Mutating a nanobody against an HxlR-type helix-turn-helix protein

A binder that covers a patch of strands and loops must solve two chemical problems at once: it must fit closely over nonpolar side chains, and it must compensate the hydroxyl and backbone groups that it cuts off from water. Here the binder is a nanobody and the target is an HTH hxlR-type domain-containing protein. All structures and outcomes described are computed predictions, not experimental measurements.

Target sequence: MNAVAGFAPNVLAAECPSRQVLKHLTSQWGVLVMLALRDGTQRFSALRRRIGGVSERMLAQTLQVLEADGLVLRVAYPVVPPHVDYALTPLGMAAAQRVAELTGWIEAHLPELLAARG

Starting nanobody: QVQLQESGGGLVQAGGSLRLSCAVSGSTSNIKKMDWYRQAPGKQRELVASLILEYHETYADSVKGRFTITRDNAKNTVYLQMNSLKPEDTAVYYCHAAEYYGGGSGKTINYWGQGTQVTVSS

Computed backbone of the complex, before any changes:
Amino acid sequence: MNAVAGFAPNVLAAECPSRQVLKHLTSQWGVLVMLALRDGTQRFSALRRRIGGVSERMLAQTLQVLEADGLVLRVAYPVVPPHVDYALTPLGMAAAQRVAELTGWIEAHLPELLAARG
Amino acid sequence: QVQLQESGGGLVQAGGSLRLSCAVSGSTSNIKKMDWYRQAPGKQRELVASLILEYHETYADSVKGRFTITRDNAKNTVYLQMNSLKPEDTAVYYCHAAEYYGGGSGKTINYWGQGTQVTVSS
């Protein structure tokens, strides 16, 4: 990249806004939410069941942040009783594919990774 | 403002097919969800199908595999293809659109069509 410093996104630069998006996508719960939503729209309770160990508070915060980043849409249905789904936006689906490549690599190499821990 | 107009309802024999149309007019740039609902006499209105962000499709369990929601962006029209119709599909069918504002923060405006009657005889 031949751009002058500060004109191009750079995740290695401490002040770059790309750091915020990176933080949200690579957070413990952000990764897992993105993976779970690849299968289509999901209710909050379904996400909570699929993502072991996440509290309601942490899941809600994670969804809120991903929605603010434009990666997730909160979908309300005006029915009785009302319900809400969450869906990946087109940009969110693209990001989730990259997340899945990372987590797939971890799963495929888990024995090697655990053996290295010493 | 957004306006929705349904058409294509009618009387059909069980096992038959119908295609409902919902013509969408007005300012549509922030419409992120288009749905079909139905209401049978004496029952609560229920969701039939949703098209979210033009690609996520969801269906009520009772219609999965028989109904398909689609959109023609050139005509600003949403369709519900209903195959293998059963008498329990008899209802007034309503088109619904959700307009999102506030940057996707969950604030929405709901628009409804007038409804079109579908009657399935045995």

Residues are numbered sequentially along each chain, not by an antibody scheme. Every mutation is in the nanobody, and each candidate is made from, and compared with, the best design so far.

1. The candidate p.Glu57Thr + p.Asn110Glu alters Glu57 in CDR2, which has no lasting contact with the target, and Asn110 in CDR3, which rests against target Pro78. Applied to this binder, the pair is predicted to be detrimental to binding. The complex cannot be modelled with confidence, so neither mutation can be singled out.

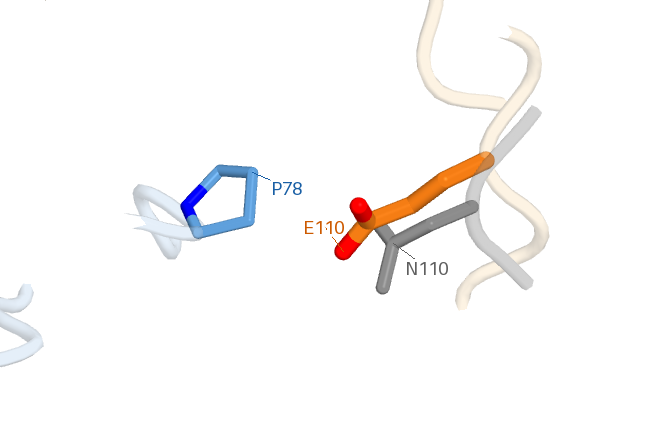
Close-up of p.Asn110Glu beside target Pro78, with the old side chain in gray, the new one in orange and target residues in blue. Here and below, any dashes link polar atoms that lie close in one sampled model; a bond that most other predictions lack is treated as absent in the text.

2. In p.Ile52Thr + p.Leu53Phe, both mutations fall in CDR2, where Ile52 meets target Val75 and Leu53 meets target Leu73 and Thr89. Predicted binding worsens, and no reliable arrangement of the complex emerges. A hydroxyl may suit the nonpolar Val75 poorly, but its effect is not separated from that of the new ring.

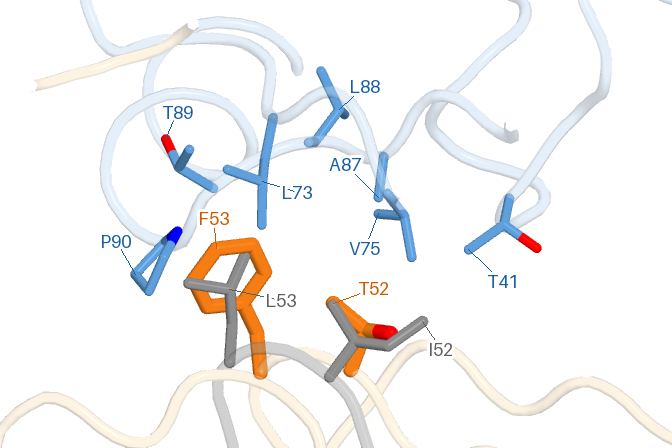
Close-up of p.Ile52Thr + p.Leu53Phe, with target Leu73, Val75, Ala87, Thr89 and Pro90.

3. The pair p.Leu53Phe + p.Tyr55Ala changes Leu53 together with CDR2 Tyr55, which lies against target Thr89 and Pro90 and hydrogen-bonds to the backbone of Leu88 and Thr89. Once these mutations are made, the binder is expected to grip more loosely. Its placement is again uncertain; alanine may be too small to cover Pro90.

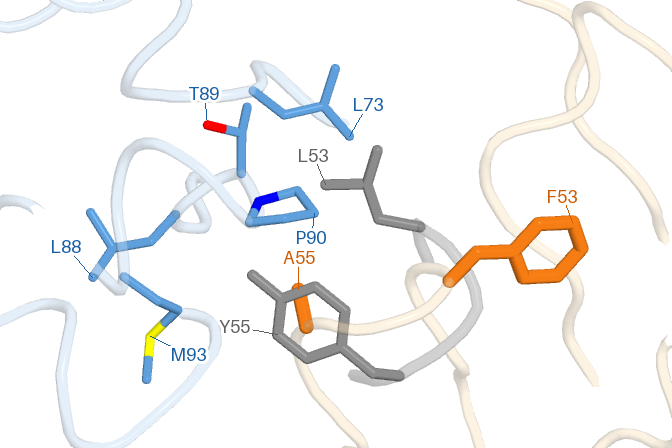
Close-up of p.Leu53Phe + p.Tyr55Ala, with target Leu73, Leu88, Thr89 and Pro90.

4. The candidate p.Leu53His + p.Tyr55Gln puts polar side chains at the same positions, facing target Leu73, Thr89 and Pro90. Carrying them, the modelled complex appears less stable. There is no trustworthy structure to inspect, although shielding polar groups against leucine and proline would plausibly cost more in lost hydration than it returns.

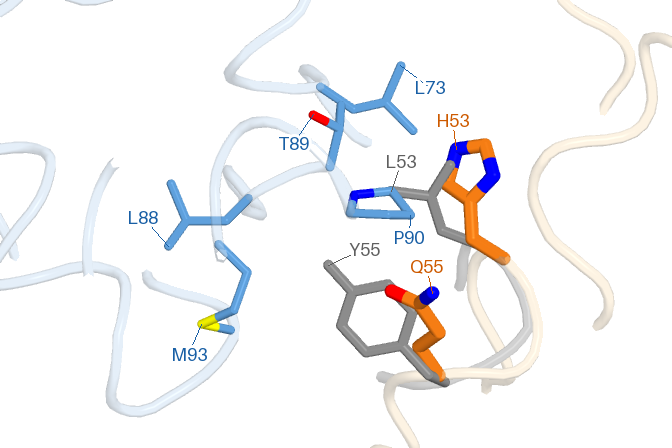
Close-up of p.Leu53His + p.Tyr55Gln, superimposed on the earlier design's pose, with target Leu73, Thr89 and Pro90.

5. On its own, p.Tyr55Ile replaces the tyrosine that touches target Pro90 and bonds to the neighboring backbone. The mutation is predicted to be beneficial for binding, and this candidate becomes the best design so far. Ile55 keeps only the Pro90 contact, and CDR3 Tyr100 also loses its hydrogen bond to the backbone of target Arg74. A compact hydrocarbon fit against the proline ring is apparently worth more than those bonds.

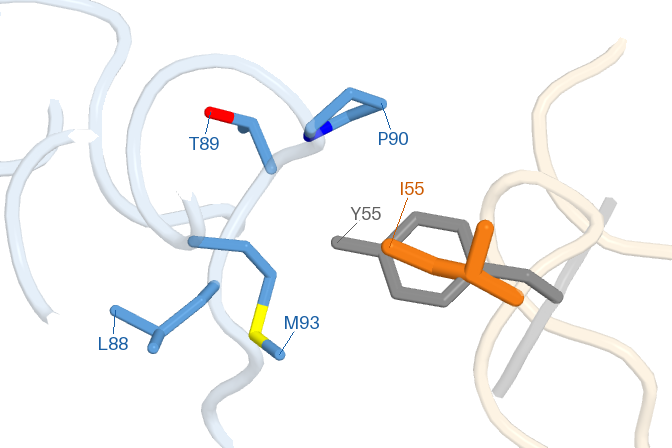
Close-up of p.Tyr55Ile, with target Leu88, Thr89, Pro90 and Met93.

6. In CDR3, p.Gly106Leu + p.Asn110Asp changes a glycine with no persistent target contact and the asparagine beside target Pro78. Predicted binding worsens. Leu106 finds no partner and Asp110 still meets Pro78, so the contacts do not explain the loss.

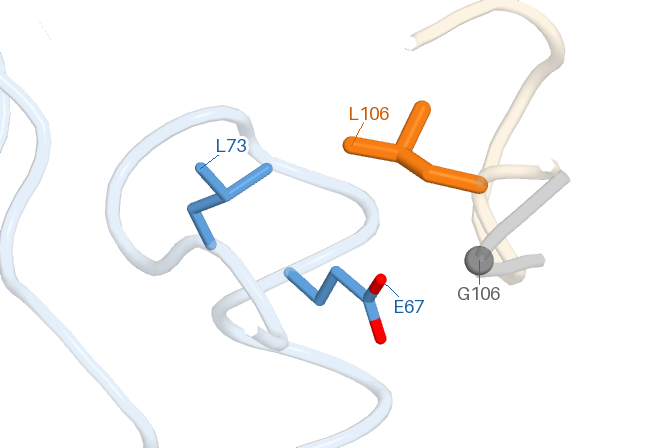
Close-up of p.Gly106Leu, with target Glu67 and Leu73.

7. The pair p.Thr58Leu + p.Gly104Leu alters CDR2 Thr58, which sits against target Thr41, and CDR3 Gly104, which grazes target Glu67. With both leucines in place, the binder is expected to hold the target more loosely. Leu104 reaches Glu67 and Ala68, but Leu58 only brushes target Thr41, Tyr77 and Asp85. These largely polar surroundings may offer a leucine little.

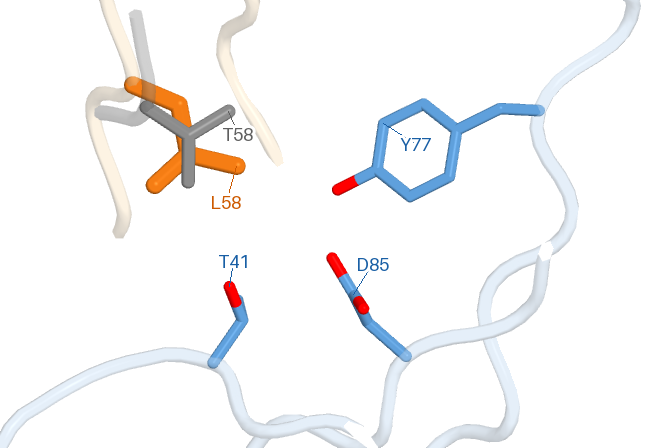
Close-up of p.Thr58Leu, with target Thr41, Tyr77 and Asp85.

8. The candidate p.Lys33Val + p.Thr58Asn changes CDR1 Lys33, which lies against target Val75, and the threonine facing target Thr41. The modelled complex appears far more stable, and both mutations are carried forward. Val33 maintains the Val75 contact without a charge, while Asn58 touches Thr41 and adds a hydrogen bond to it. Each seems better matched to its partner, but their shares of the gain are unknown.

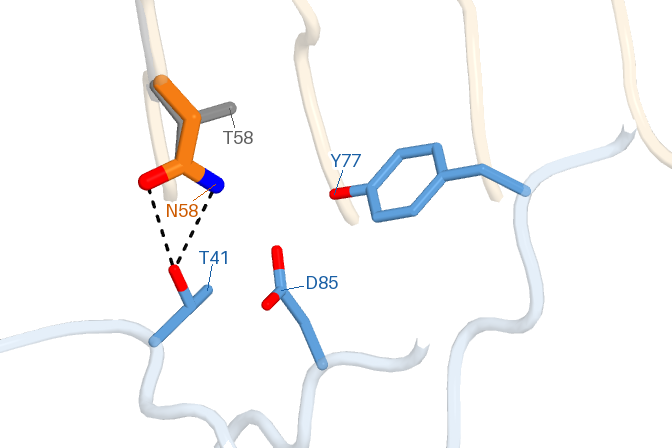
Close-up of p.Thr58Asn, with target Thr41, Tyr77 and Asp85.

9. In p.Asp35Lys + p.Gly106Tyr, CDR1 Asp35 starts in marginal contact with target Tyr77, and Gly106 has no regular partner. The pair is predicted to be strongly detrimental to binding. The nanobody can no longer be placed with confidence. A long, charged lysine might crowd the region near Tyr77, though the tyrosine replacing Gly106 could also be responsible.

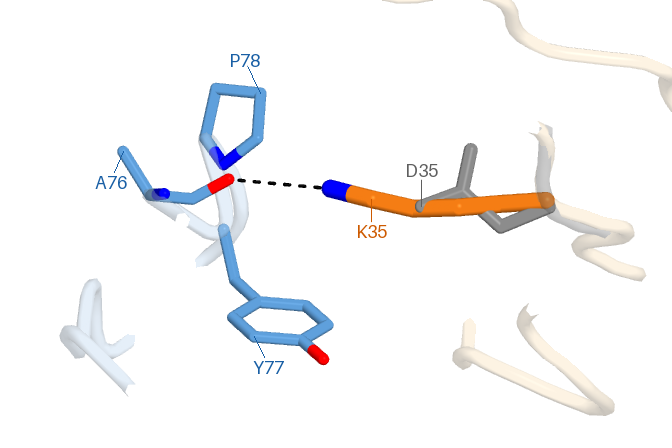
Close-up of p.Asp35Lys, with target Ala76, Tyr77 and Pro78.

10. The single mutation p.Ile55Leu exchanges the side chain on target Pro90 for its isomer. Predicted binding holds, and Ile55 is retained. Leucine makes the same contact, suggesting that nonpolar character and size matter more here than the position of the branch.

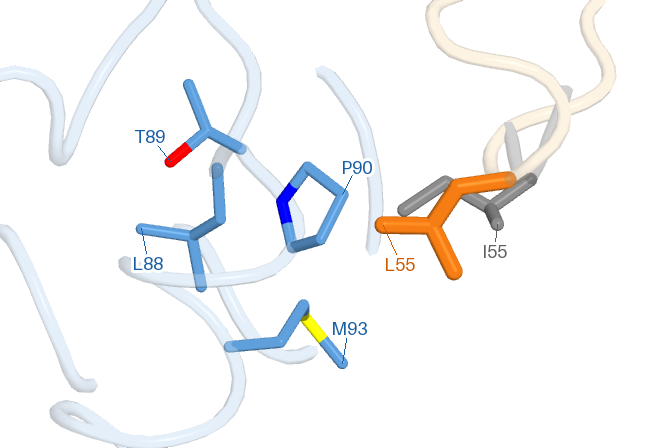
Close-up of p.Ile55Leu, with target Leu88, Thr89, Pro90 and Met93.

11. The pair p.Asp35Gly + p.Leu53Phe removes the aspartate at the edge of target Tyr77 and enlarges Leu53, which by now touches target Leu73, Thr89 and Pro90. The binder is expected to grip more tightly, and this becomes the best design so far. Phe53 keeps those partners and Gly35 has none, while nanobody Ser50 gains a hydrogen bond to Tyr77 and Ile52 reaches target Ala87. Removing the aspartate may let the surfaces settle together. Phe53 also appears in candidates 2 and 3, so its value may depend on its neighbors, or the gain may come from Gly35.

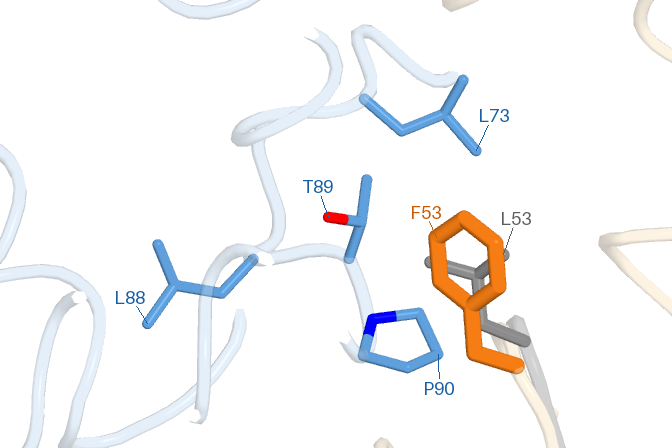
Close-up of p.Leu53Phe, with target Leu73, Leu88, Thr89 and Pro90.

12. The candidate p.Gly103Ala + p.Gly104Thr adds side chains to CDR3 glycines that skim target Glu67. The modelled complex appears about as stable as before, and the glycines stay. The new residues touch Glu67 just as lightly, so this stretch probably contributes little.

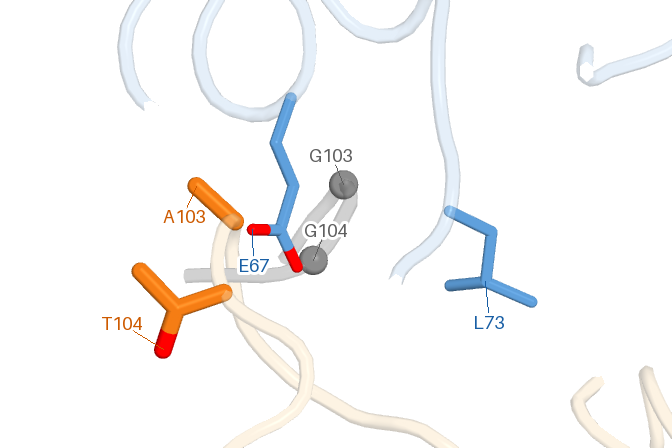
Close-up of p.Gly103Ala + p.Gly104Thr, with target Glu67 and Leu73.

13. In p.Phe53Trp + p.Tyr100Asp, both original rings touch target Leu73, and Phe53 also covers Thr89 and Pro90. The pair is predicted to be severely detrimental to binding. Trp53 keeps Thr89 and Pro90 but leaves Leu73, and Asp100 makes no lasting contact. Uncovering Leu73 is a likely cause, to which either mutation may contribute.

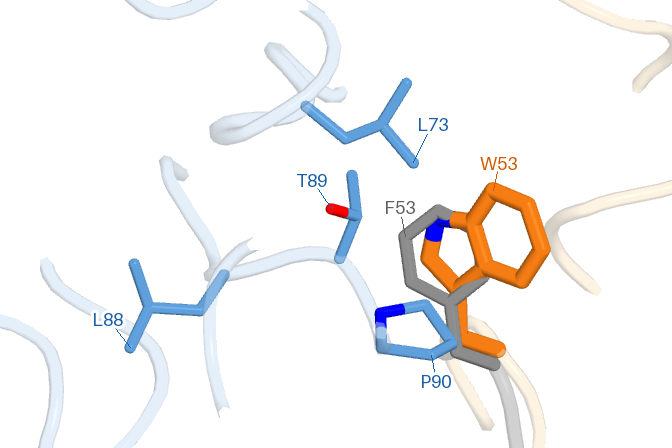
Close-up of p.Phe53Trp, with target Leu73, Leu88, Thr89 and Pro90.

14. The CDR3 pair p.Lys107Tyr + p.Asn110Glu changes a lysine that stays clear of the target and the asparagine next to target Pro78. Predicted binding is essentially unchanged, and neither mutation is kept. Tyr107 remains unengaged and Glu110 preserves the Pro78 contact. This tolerance hints that p.Glu57Thr causes the loss in candidate 1, although the backgrounds differ.

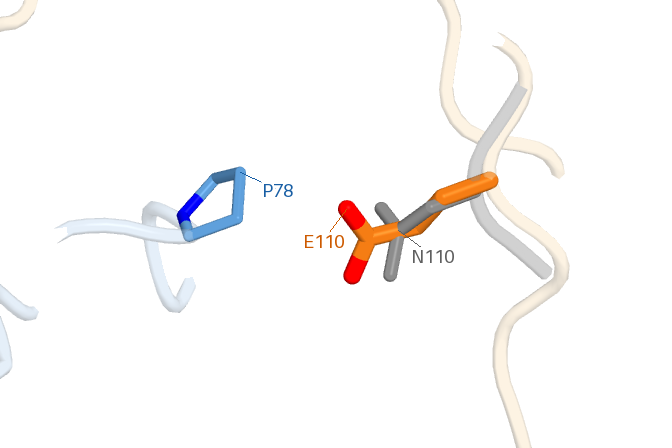
Close-up of p.Asn110Glu, with target Pro78.

15. The mutation p.Met34Leu alters a CDR1 residue that does not engage the target. Once it is made, the binder is expected to grip about as tightly as before, so Met34 remains. Leucine likewise makes no contact, consistent with a conservative exchange outside the interface.

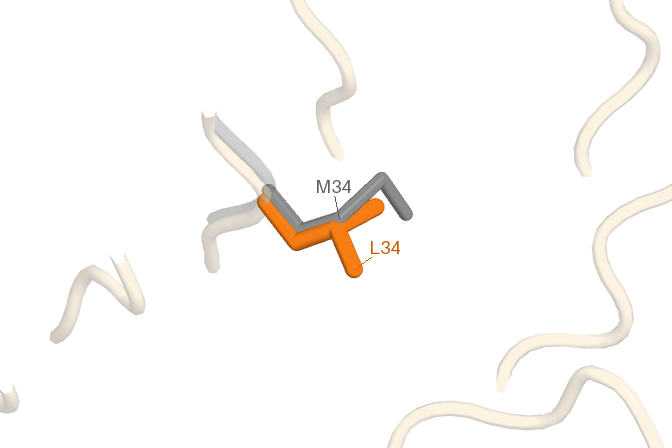
Close-up of p.Met34Leu, with no target residue near enough to be drawn.

16. The candidate p.Tyr100Trp + p.Gly104Ala enlarges the ring on target Leu73 and the glycine near target Glu67. The modelled complex appears as stable as the best design so far, which stands. Trp100 spans target Leu73 and Val75, and Ala104 meets target Ala68. There seems to be room for a larger ring, but the added contact brings no evident gain.

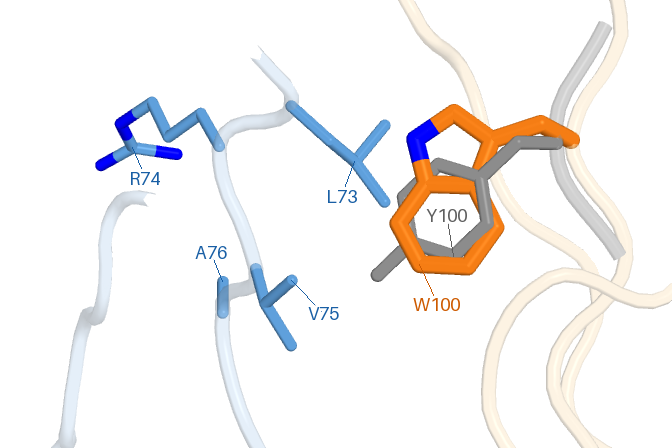
Close-up of p.Tyr100Trp, with target Leu73, Arg74, Val75 and Ala76.

17. In p.His56Val + p.Tyr100Met, CDR2 His56 starts against target Thr41 and Ala87, hydrogen-bonded to the backbone of Leu88, while Tyr100 covers Leu73. The pair is predicted to be highly detrimental to binding and is not kept. Met100 still touches Leu73, but Val56, whose side chain cannot hydrogen-bond, only grazes target Thr41 and Met93, and Ile55 slips off Pro90. The histidine probably anchors CDR2, though a cost from methionine cannot be excluded.

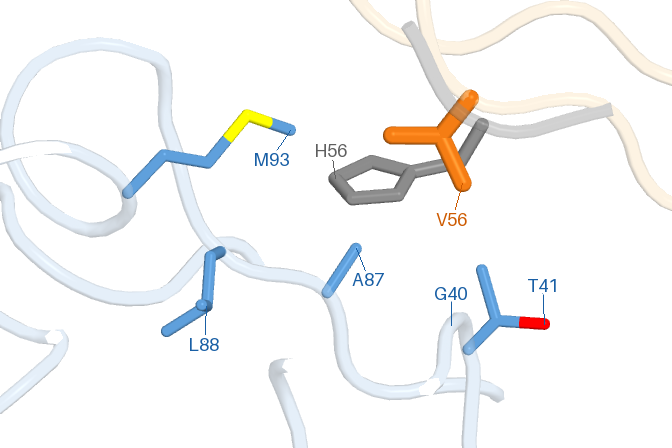
Close-up of p.His56Val, with target Thr41, Ala87, Leu88 and Met93.

The best design overall is candidate 11, which carries p.Lys33Val + p.Asp35Gly + p.Leu53Phe + p.Tyr55Ile + p.Thr58Asn. It is predicted to bind far better than the starting nanobody, and its interface is modelled with confidence.

Final sequence: QVQLQESGGGLVQAGGSLRLSCAVSGSTSNIKVMGWYRQAPGKQRELVASLIFEIHENYADSVKGRFTITRDNAKNTVYLQMNSLKPEDTAVYYCHAAEYYGGGSGKTINYWGQGTQVTVSS

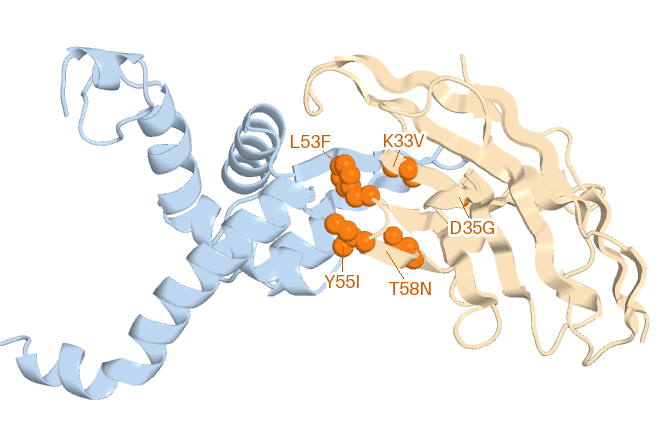
The whole final complex, with the target in pale blue, the nanobody in pale orange and the side chains that differ from the start as orange spheres.

Against this target, the predictions favor nonpolar cover for Leu73, Val75 and Pro90, supplied largely by CDR2. On the nanobody, that means Val33 and Ile52 on Val75, isoleucine or leucine at 55 on Pro90, Phe53 across Leu73, Thr89 and Pro90, and tyrosine or tryptophan at 100 on Leu73. They also favor well-placed polar partners: His56 for the target's Leu88 backbone, Asn58 for Thr41, and Ser50 for Tyr77, with a small residue nearby at 35. Nanobody Tyr37, Leu47, His96, Asn110 and Trp112 cover the target loop from Tyr77 to Val79, although only position 110 among them is tested.

The predictions disfavor candidates with polar replacements at 52, 53 or 55, alanine at 55, tryptophan at 53, aspartate at 100, lysine at 35, or aliphatic residues at 56 and 58. These all come from paired mutations, so each warning is provisional. Added bulk in CDR3 from 103 to 107 brings no predicted gain in any candidate.